# Side-chain preferences of a minibinder against quinol monooxygenase YgiN

The target was quinol monooxygenase YgiN from Bacillales.

Target sequence: MSKYSLLGKFTVQEGKRDTLTDILLKAAESMMNLDECQIYLVNISEVELNTVYVYEVWRDEEAHQASLTLEATQTLIKRAKPIITGMERICTLKTVGGKGV

Starting binder: GVEEVINLLKTGKEKNEATLFQYVVMELVDLPDKDDYKKFNRLMQAVKENSKDGRLYRKIKKYSKRLLPESAKIKARESGKGPKKNQ

Predicted starting complex, target first:
């Protein structure tokens, strides 16, 4: 059974990457009790110093869309938006299998 | 921002509706807290006008109870360009 996966990119105000990372890790903690979310990874680059990538794997597209509307997710969005300078969905993927899924 | 998302909606550069849904939600979430009902109304109108077969608009409306407190919906209507509840 294929799953809905996505890679997002956030650019952040200079000096604020650790702050954004903390906010997103709290989002990852809130996902631990959601069976619909299988993977939620917060990633940084040693080259792109003001960027954070988030890789997610969800049961399906609707589960991910619904999660964006949860009160806990809305709170995290409100905390993140003031320090984010850009946001881009790098890709949306159908995960067909592999280790960890 | 809101203007960037409106541009994506109008030009059709982003064809993935799930991606557009995420961008719209990210911009909508804090607009009531800022009392920026002009931007709110402009974004909702752009979604309504640029939703293929109404699909994106209906999805935003499906979650509107979660995304919009009732007081914000009242204030948006009173600004004279509020979103329609069933559009």
């Amino acid at each position: 059974m294929s799953k809905y996966s996505l890679l997002g990119k956030f650019t952040v105000q200079e000096g604020k990457r650790d702050t954004l990372t903390d906010i997103l890790l709290k989002a990852a903690e809130s996902m631990m009790n959601l069976d619909e979310c299988q993977i939620y990874l917060v990633n940084i680059s040693e080259v792109e110093l003001n960027t954070v990538y988030v890789y997610e794997v969800w049961r399906d597209e609707e589960a991910h869309q619904a999660s964006l509307t949860l009160e806990a997710t809305q709170t995290l969005i409100k905390r993140a938006k003031p320090i984010i300078t850009g946001m881009e969905r790098i890709c949306t993927l159908k995960t067909v299998g592999g280790k960890g899924v | 921002g809101v203007e960037e998302v409106i541009n994506l909606l109008k030009t059709g550069k982003e064809k993935n509706e799930a991606t557009l849904f995420q961008y719209v939600v990210m911009e909508l979430v804090d607009l009531p807290d800022k009392d920026d009902y002009k931007k709110f109304n402009r974004l909702m109108q752009a979604v309504k006008e640029n939703s293929k077969d109404g699909r994106l608009y209906r999805k935003i409306k499906k979650y509107s109870k979660r995304l919009l407190p009732e007081s914000a919906k009242i204030k948006a209507r009173e600004s004279g360009k509020g979103p329609k509840k069933n559009q």

All structures and effects on binding described here came from computation rather than experiment.

## The binder's second helix

The first variant, A18L+T19G+F21Y, changed binder residues that touched the target's Glu61 (Ala18), Arg89 (Thr19), and Gln65 and Leu68 (Phe21). Predicted affinity fell sharply, and no reliable complex emerged. Glycine could not replace threonine's side-chain contacts, and the larger residues may have crowded the interface.

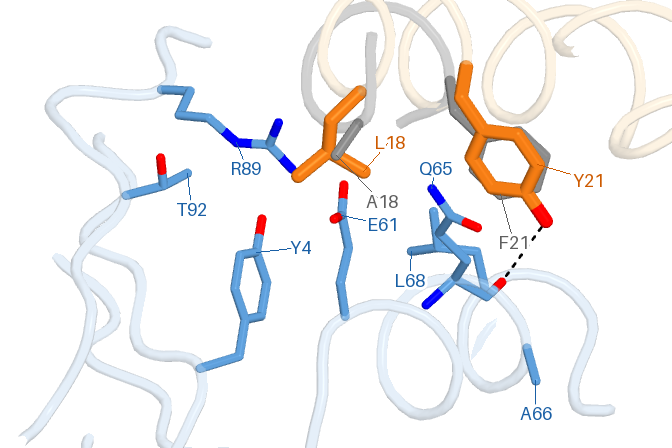
A18L and F21Y near target Glu61, Gln65 and Leu68, with old side chains gray, new ones orange and target residues blue. Throughout, dashed lines are the polar contacts of just the one model drawn; a bond that most other predictions lack is treated as absent in the text.

A18V+Y23L+V29P again replaced Ala18, along with Tyr23, which met target Met87 and the Arg89 backbone, and Val29, which rested against target Gln74, Ile77 and Lys78. It was expected to be a much weaker binder. Its placement was uncertain; proline, lacking a backbone amide hydrogen, may have disrupted the helix.

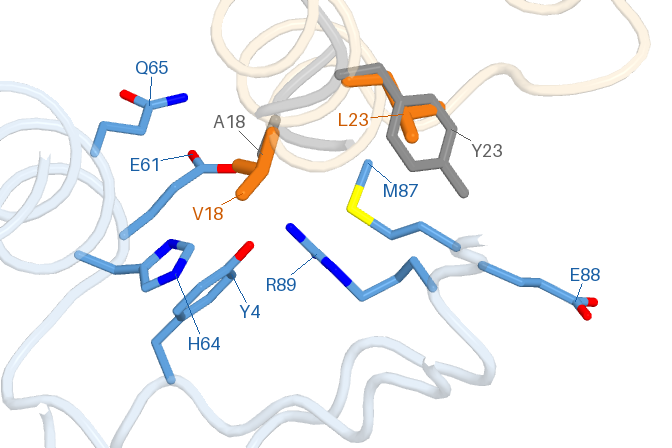
A18V and Y23L, laid onto the earlier pose, near target Glu61, Met87 and Arg89.

T19Y+V29Y put aromatic rings in place of the threonine bonded to target Arg89 and the valine beside target Ile77. The pair was computed to be highly unfavorable. No dependable binding mode remained, perhaps because these sites lacked room for rings.

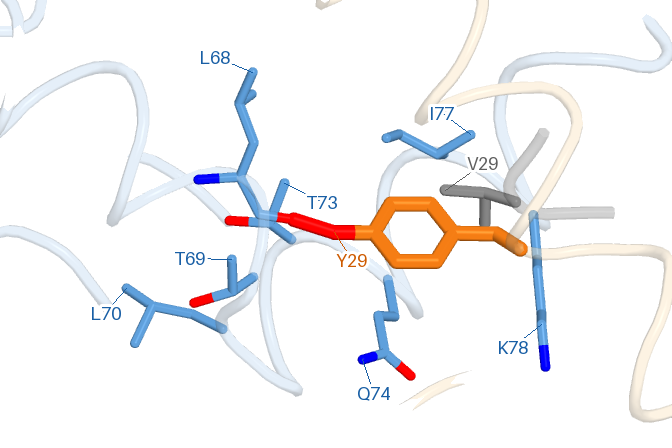
V29Y beside target Gln74, Ile77 and Lys78.

## Across the second and fourth helices

In A18G+K59R+S71I, the binder gave up Ala18, next to target Glu61; Lys59, which bonded to target Glu62 and Gln65; and Ser71, which had no lasting contact. Predicted binding improved, making this the current lead. The binder shifted: its Asn16 and Thr19 hydrogen-bonded to the target's Arg89 backbone, while contacts with target Leu68 were shed. Arg59 kept a bond to target Gln65, and Ile71 stayed unengaged. Gly18, just grazing Arg89, may have allowed a closer approach to that strand.

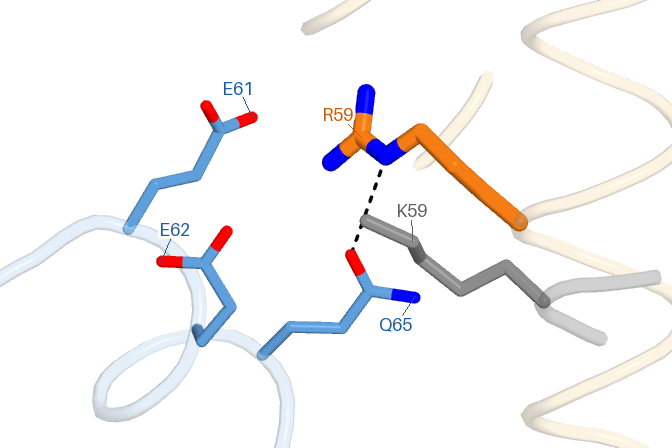
K59R beside target Glu61, Glu62 and Gln65.

G18E+T19Y+E27D altered the binder's Gly18 and Thr19, both by target Arg89, and Glu27, which formed a salt bridge with target Lys81. Predicted affinity dropped steeply, with no credible docking. Added bulk may have obstructed the strand, and aspartate may have been too short for the bridge.

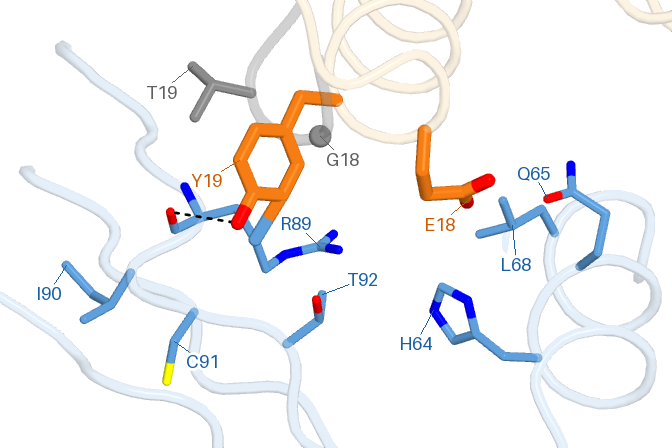
T19Y and G18E near target Gln65, Leu68 and Arg89.

Q22S+Y63K replaced a glutamine touching target Met87 and Arg89 and a tyrosine lying against target Leu68 and Thr69. The combination was expected to reduce affinity greatly. The complex was poorly defined; serine plausibly left a gap, while lysine brought charge near a nonpolar leucine.

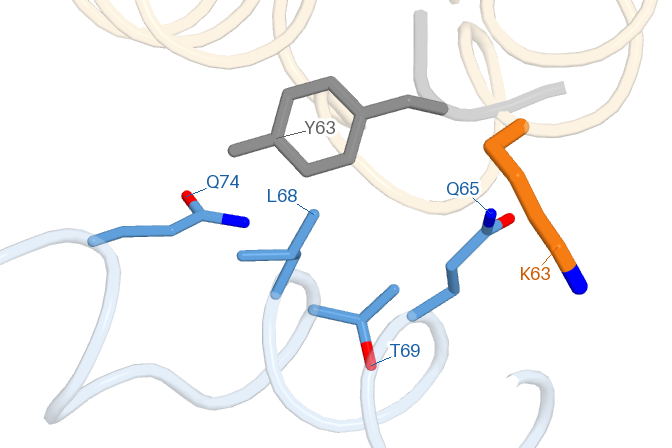
Y63K near target Gln65, Leu68 and Thr69.

T19R+V29W+R66I enlarged the binder residues by target Arg89 and Ile77 and removed an arginine that leaned on target Thr69. Predicted binding was severely reduced, and the binder found no convincing position. Crowding at 19 or 29 was again possible, as was repulsion between the new arginine and target Arg89.

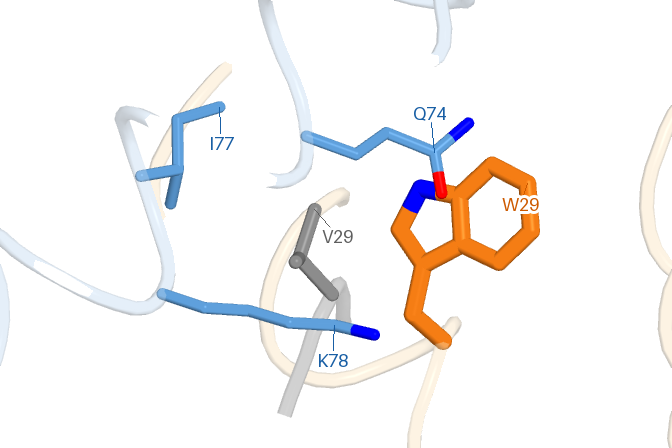
V29W, laid onto the earlier pose, by target Gln74, Ile77 and Lys78.

Q22M+Y63V returned to the glutamine hydrogen-bonded to target Arg89 and the tyrosine on target Leu68 and Thr69. This variant was expected to be a stronger binder and became the current lead. Met22 nestled among target Phe10, Met87, Glu88 and Arg89, Val63 only brushed the target, and binder Arg59 gained a salt bridge to target Glu61. Methionine's flexible, nonpolar chain probably suited that partly hydrophobic site, although its effect was not isolated.

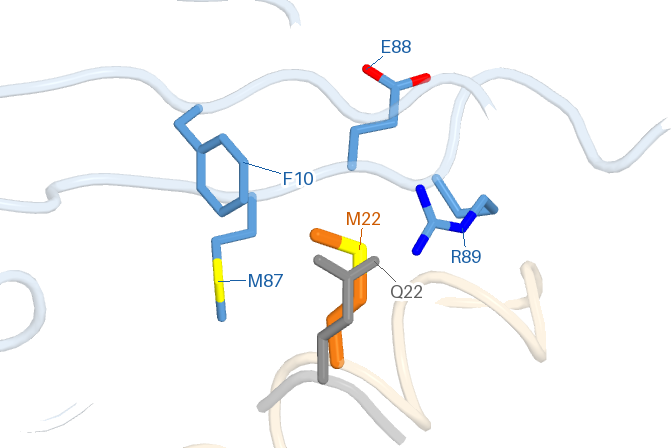
Q22M among target Phe10, Met87, Glu88 and Arg89.

## Around target Lys81, Met87 and Gln65

Y23L+D30E+K81L changed Tyr23, now touching target Met87 and hydrogen-bonded to its backbone; Asp30, paired with target Lys81; and the binder's own Lys81, a loop residue without steady contacts. Predicted affinity fell. Glu30 preserved the salt bridge, but Leu23 scarcely reached Met87, and binder Met22 lost target Phe10 and Glu88. A looser hold on the strands was the likely cause.

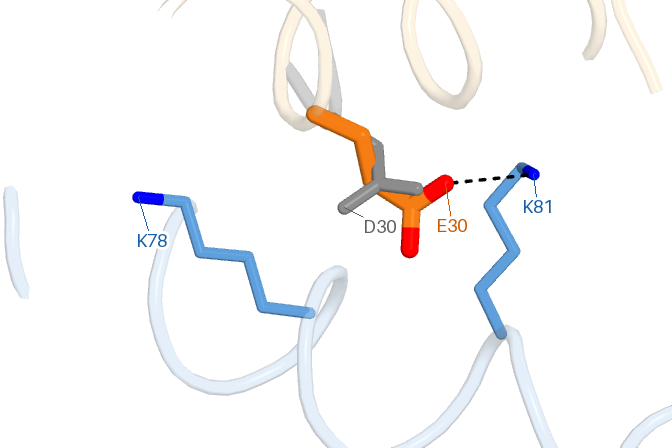
D30E beside target Lys78 and Lys81.

D30E+R59K+E78R exchanged the binder's partners for target Lys81 and Glu61 and reversed the charge of its unengaged Glu78. Predicted binding was essentially unchanged, so the current lead stood. Both replacements kept their salt bridges, suggesting that charge mattered more than exact shape there, though binder Arg55 lost its bridge to Glu61.

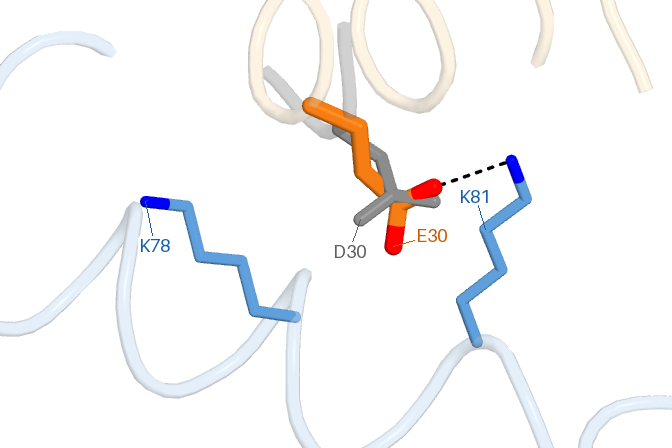
D30E with target Lys78 and Lys81.

N16A+Y23F+V29T removed the polar groups of Asn16 and Tyr23, residues bonded to the target's Arg89 and Met87 backbones, and made Val29, by target Gln74, Ile77 and Lys78, more polar. It was computed to be strongly unfavorable. Both hydrogen bonds vanished, although Phe23 still touched Met87, and Thr29 retained only Ile77. The backbone bonds and the valine's nonpolar fit may each have mattered.

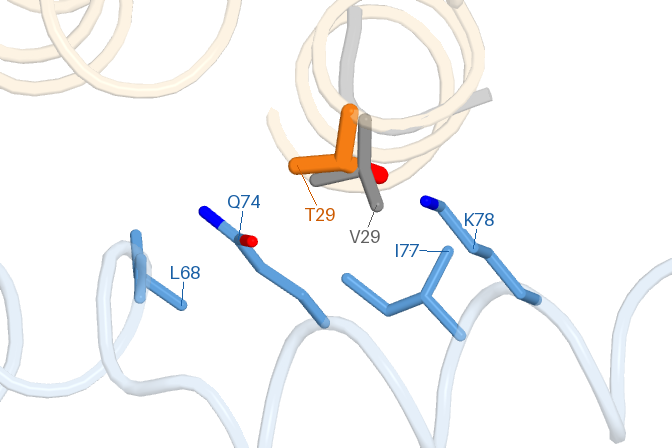
V29T near target Gln74, Ile77 and Lys78.

F21E+P32A+R59K replaced the binder's Phe21, against target Leu68; Pro32, which made no steady contact; and Arg59, paired with target Glu61. Predicted affinity rose, and the variant was carried forward as the current lead. Glu21 hydrogen-bonded to target Gln65, and Lys59 kept Glu61 while adding a backbone hydrogen bond with Gln65. Binder Asp33 also bridged to target Lys78, and binder Ile74 reached target Glu71. Ala32 stayed clear of the target, but removing proline may have regularized the helix just before Asp33.

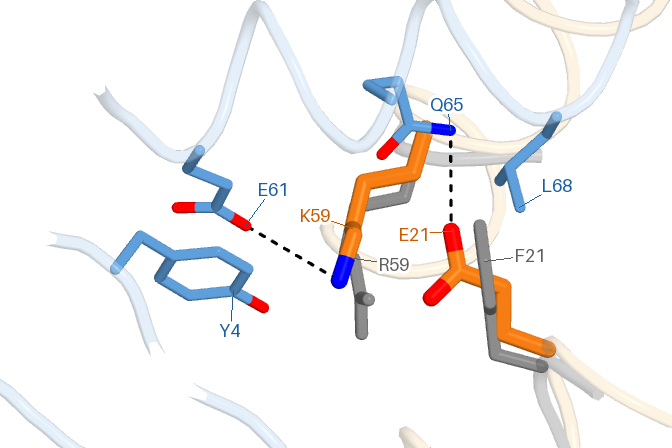
R59K and F21E near target Glu61, Gln65 and Leu68.

## The target's strands and neighboring helices

E21F+Y23L+R42E altered the binder's hydrogen-bond partners for target Gln65 and Met87, plus Arg42, which lay off the interface. The result was expected to be a weaker binder. Phe21 returned to target Leu68, Leu23 touched Met87 without bonding, and binder Met22 moved from target Phe10, Glu88 and Arg89 toward Leu68. Nonpolar contacts apparently failed to compensate for the lost bonds.

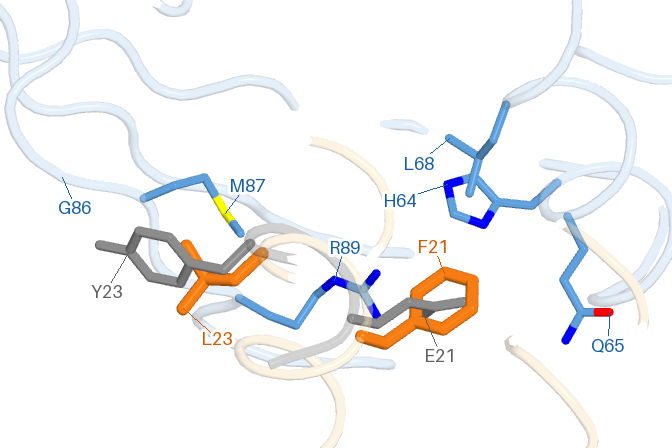
E21F and Y23L near target Gln65, Leu68 and Met87.

Y23L+D30E+D53G changed the tyrosine on target Met87, the aspartate at target Lys81 and a loop aspartate with no target partner. Predicted binding was reduced. Glu30 maintained the bridge, but Leu23 again lacked the backbone bond, and links to target Gln65 and Glu71 disappeared. Because D30E had been tolerated in another combination, losing tyrosine seemed the likelier cause.

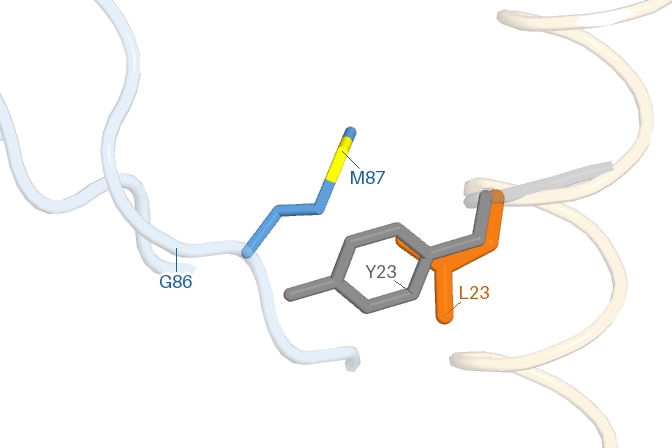
Y23L beside target Gly86 and Met87.

M22Q+D30E replaced the methionine lodged among target Phe10, Met87, Glu88 and Arg89, and again lengthened the partner of target Lys81. Predicted affinity fell markedly. Gln22 hydrogen-bonded to the Arg89 backbone but lost Phe10 and Glu88, and contacts with target Gln65 and Glu71 lapsed. With the Lys81 bridge intact, the results pointed to a preference for nonpolar contact at binder position 22.

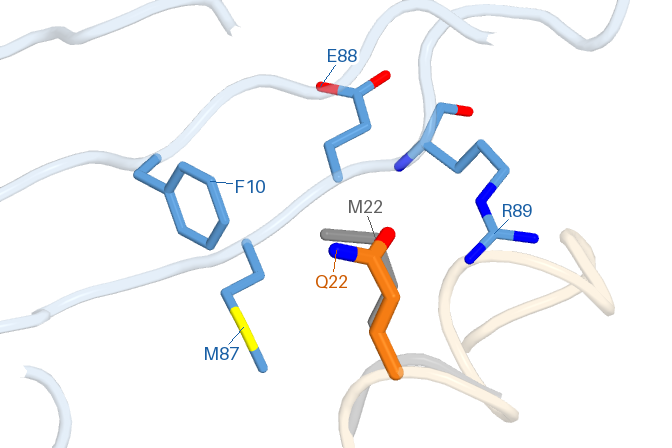
M22Q among target Phe10, Met87, Glu88 and Arg89.

G18A+M22Q+I71S restored the starting residues in place of Met22 on the target's strands and of Gly18 and Ile71, which skimmed target Arg89 and Gln74, respectively. It was expected to be a far weaker binder. Ala18 pressed against Arg89, Gln22 kept only target Met87, Ser71 disengaged, and the binder's contacts with target Glu71 were lost. Glutamine again seemed to fill its site poorly, though the other reversions may have contributed.

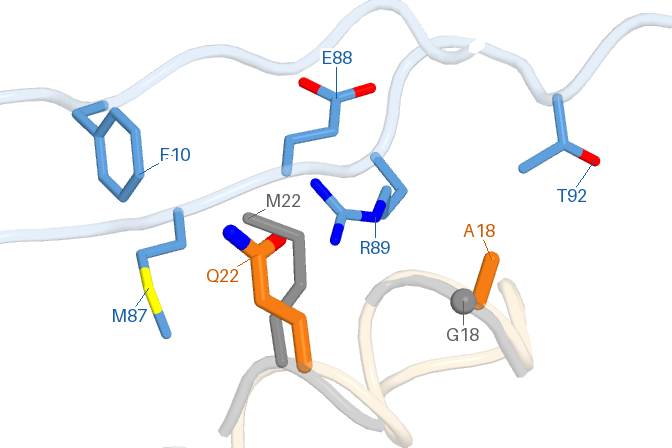
M22Q and G18A near target Phe10, Met87 and Arg89.

D30Q+R55E+V63I changed Asp30 and Arg55, salt-bridged to target Lys81 and Glu61, and Val63, lightly touching target Gln65, Leu68 and Thr69. These mutations were computed to be unfavorable. Gln30 kept a hydrogen bond without the charge pairing, and Glu55, probably repelled by Glu61, disengaged. Ile63 settled against Thr69, but binder Glu21 lost target Gln65. Weaker charge complementarity was a plausible explanation.

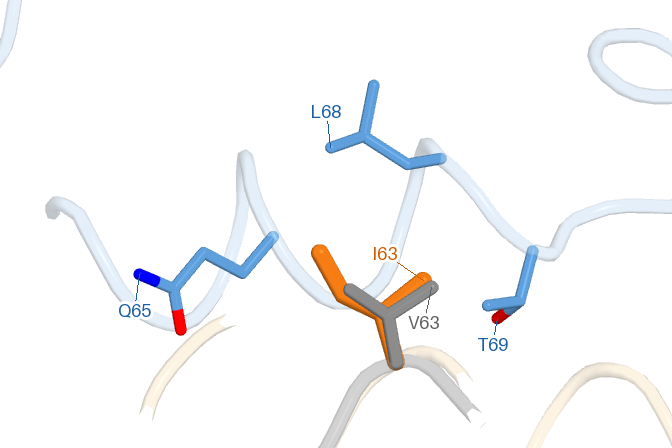
V63I near target Gln65, Leu68 and Thr69.

## The interface as a whole

The best design was the F21E+P32A+R59K variant. It differed from the start by A18G+F21E+Q22M+P32A+Y63V+S71I, with position 59 back to lysine, and was expected to be a much stronger binder, with a confidently modelled interface.

Final binder: GVEEVINLLKTGKEKNEGTLEMYVVMELVDLADKDDYKKFNRLMQAVKENSKDGRLYRKIKKVSKRLLPEIAKIKARESGKGPKKNQ

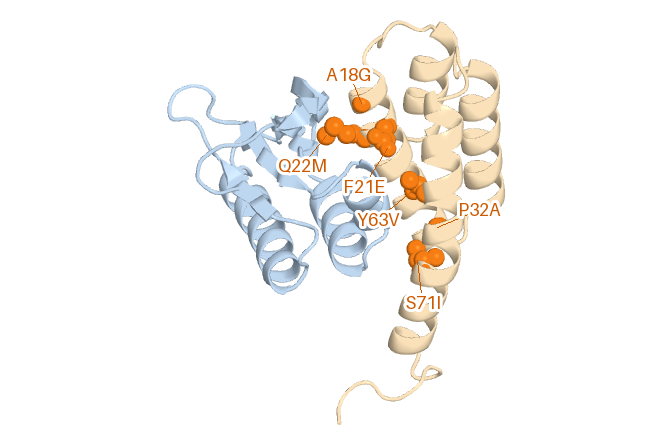
The final complex, with the target pale blue, the binder pale orange and side chains that differ from the start as orange spheres.

Since mutations always came in groups, individual preferences remained inferences. At the target's strands, the predictions favored a flexible nonpolar side chain, binder Met22, against Phe10 and Met87 through Arg89. They also favored hydrogen bonds to the exposed target backbone from binder Asn16, Thr19 and Tyr23, with glycine at 18. Along the target's helices, they favored nonpolar Met26 and compact Val29 against Ile77, and a hydrogen-bond acceptor, Glu21, facing Gln65.

Opposite charges completed the modelled interface: binder acids at 27, 30 and 33 faced target Lys81 and Lys78, while binder bases at 55, 59 and 77 faced target Glu61 and Glu71. Charge-preserving swaps at 30 and 59 appeared tolerable. The predictions argued against bulky residues at 18, 19 and 29, proline within the second helix, small or polar residues at 22, losing the tyrosine hydroxyl at 23, and removing or reversing the paired charges.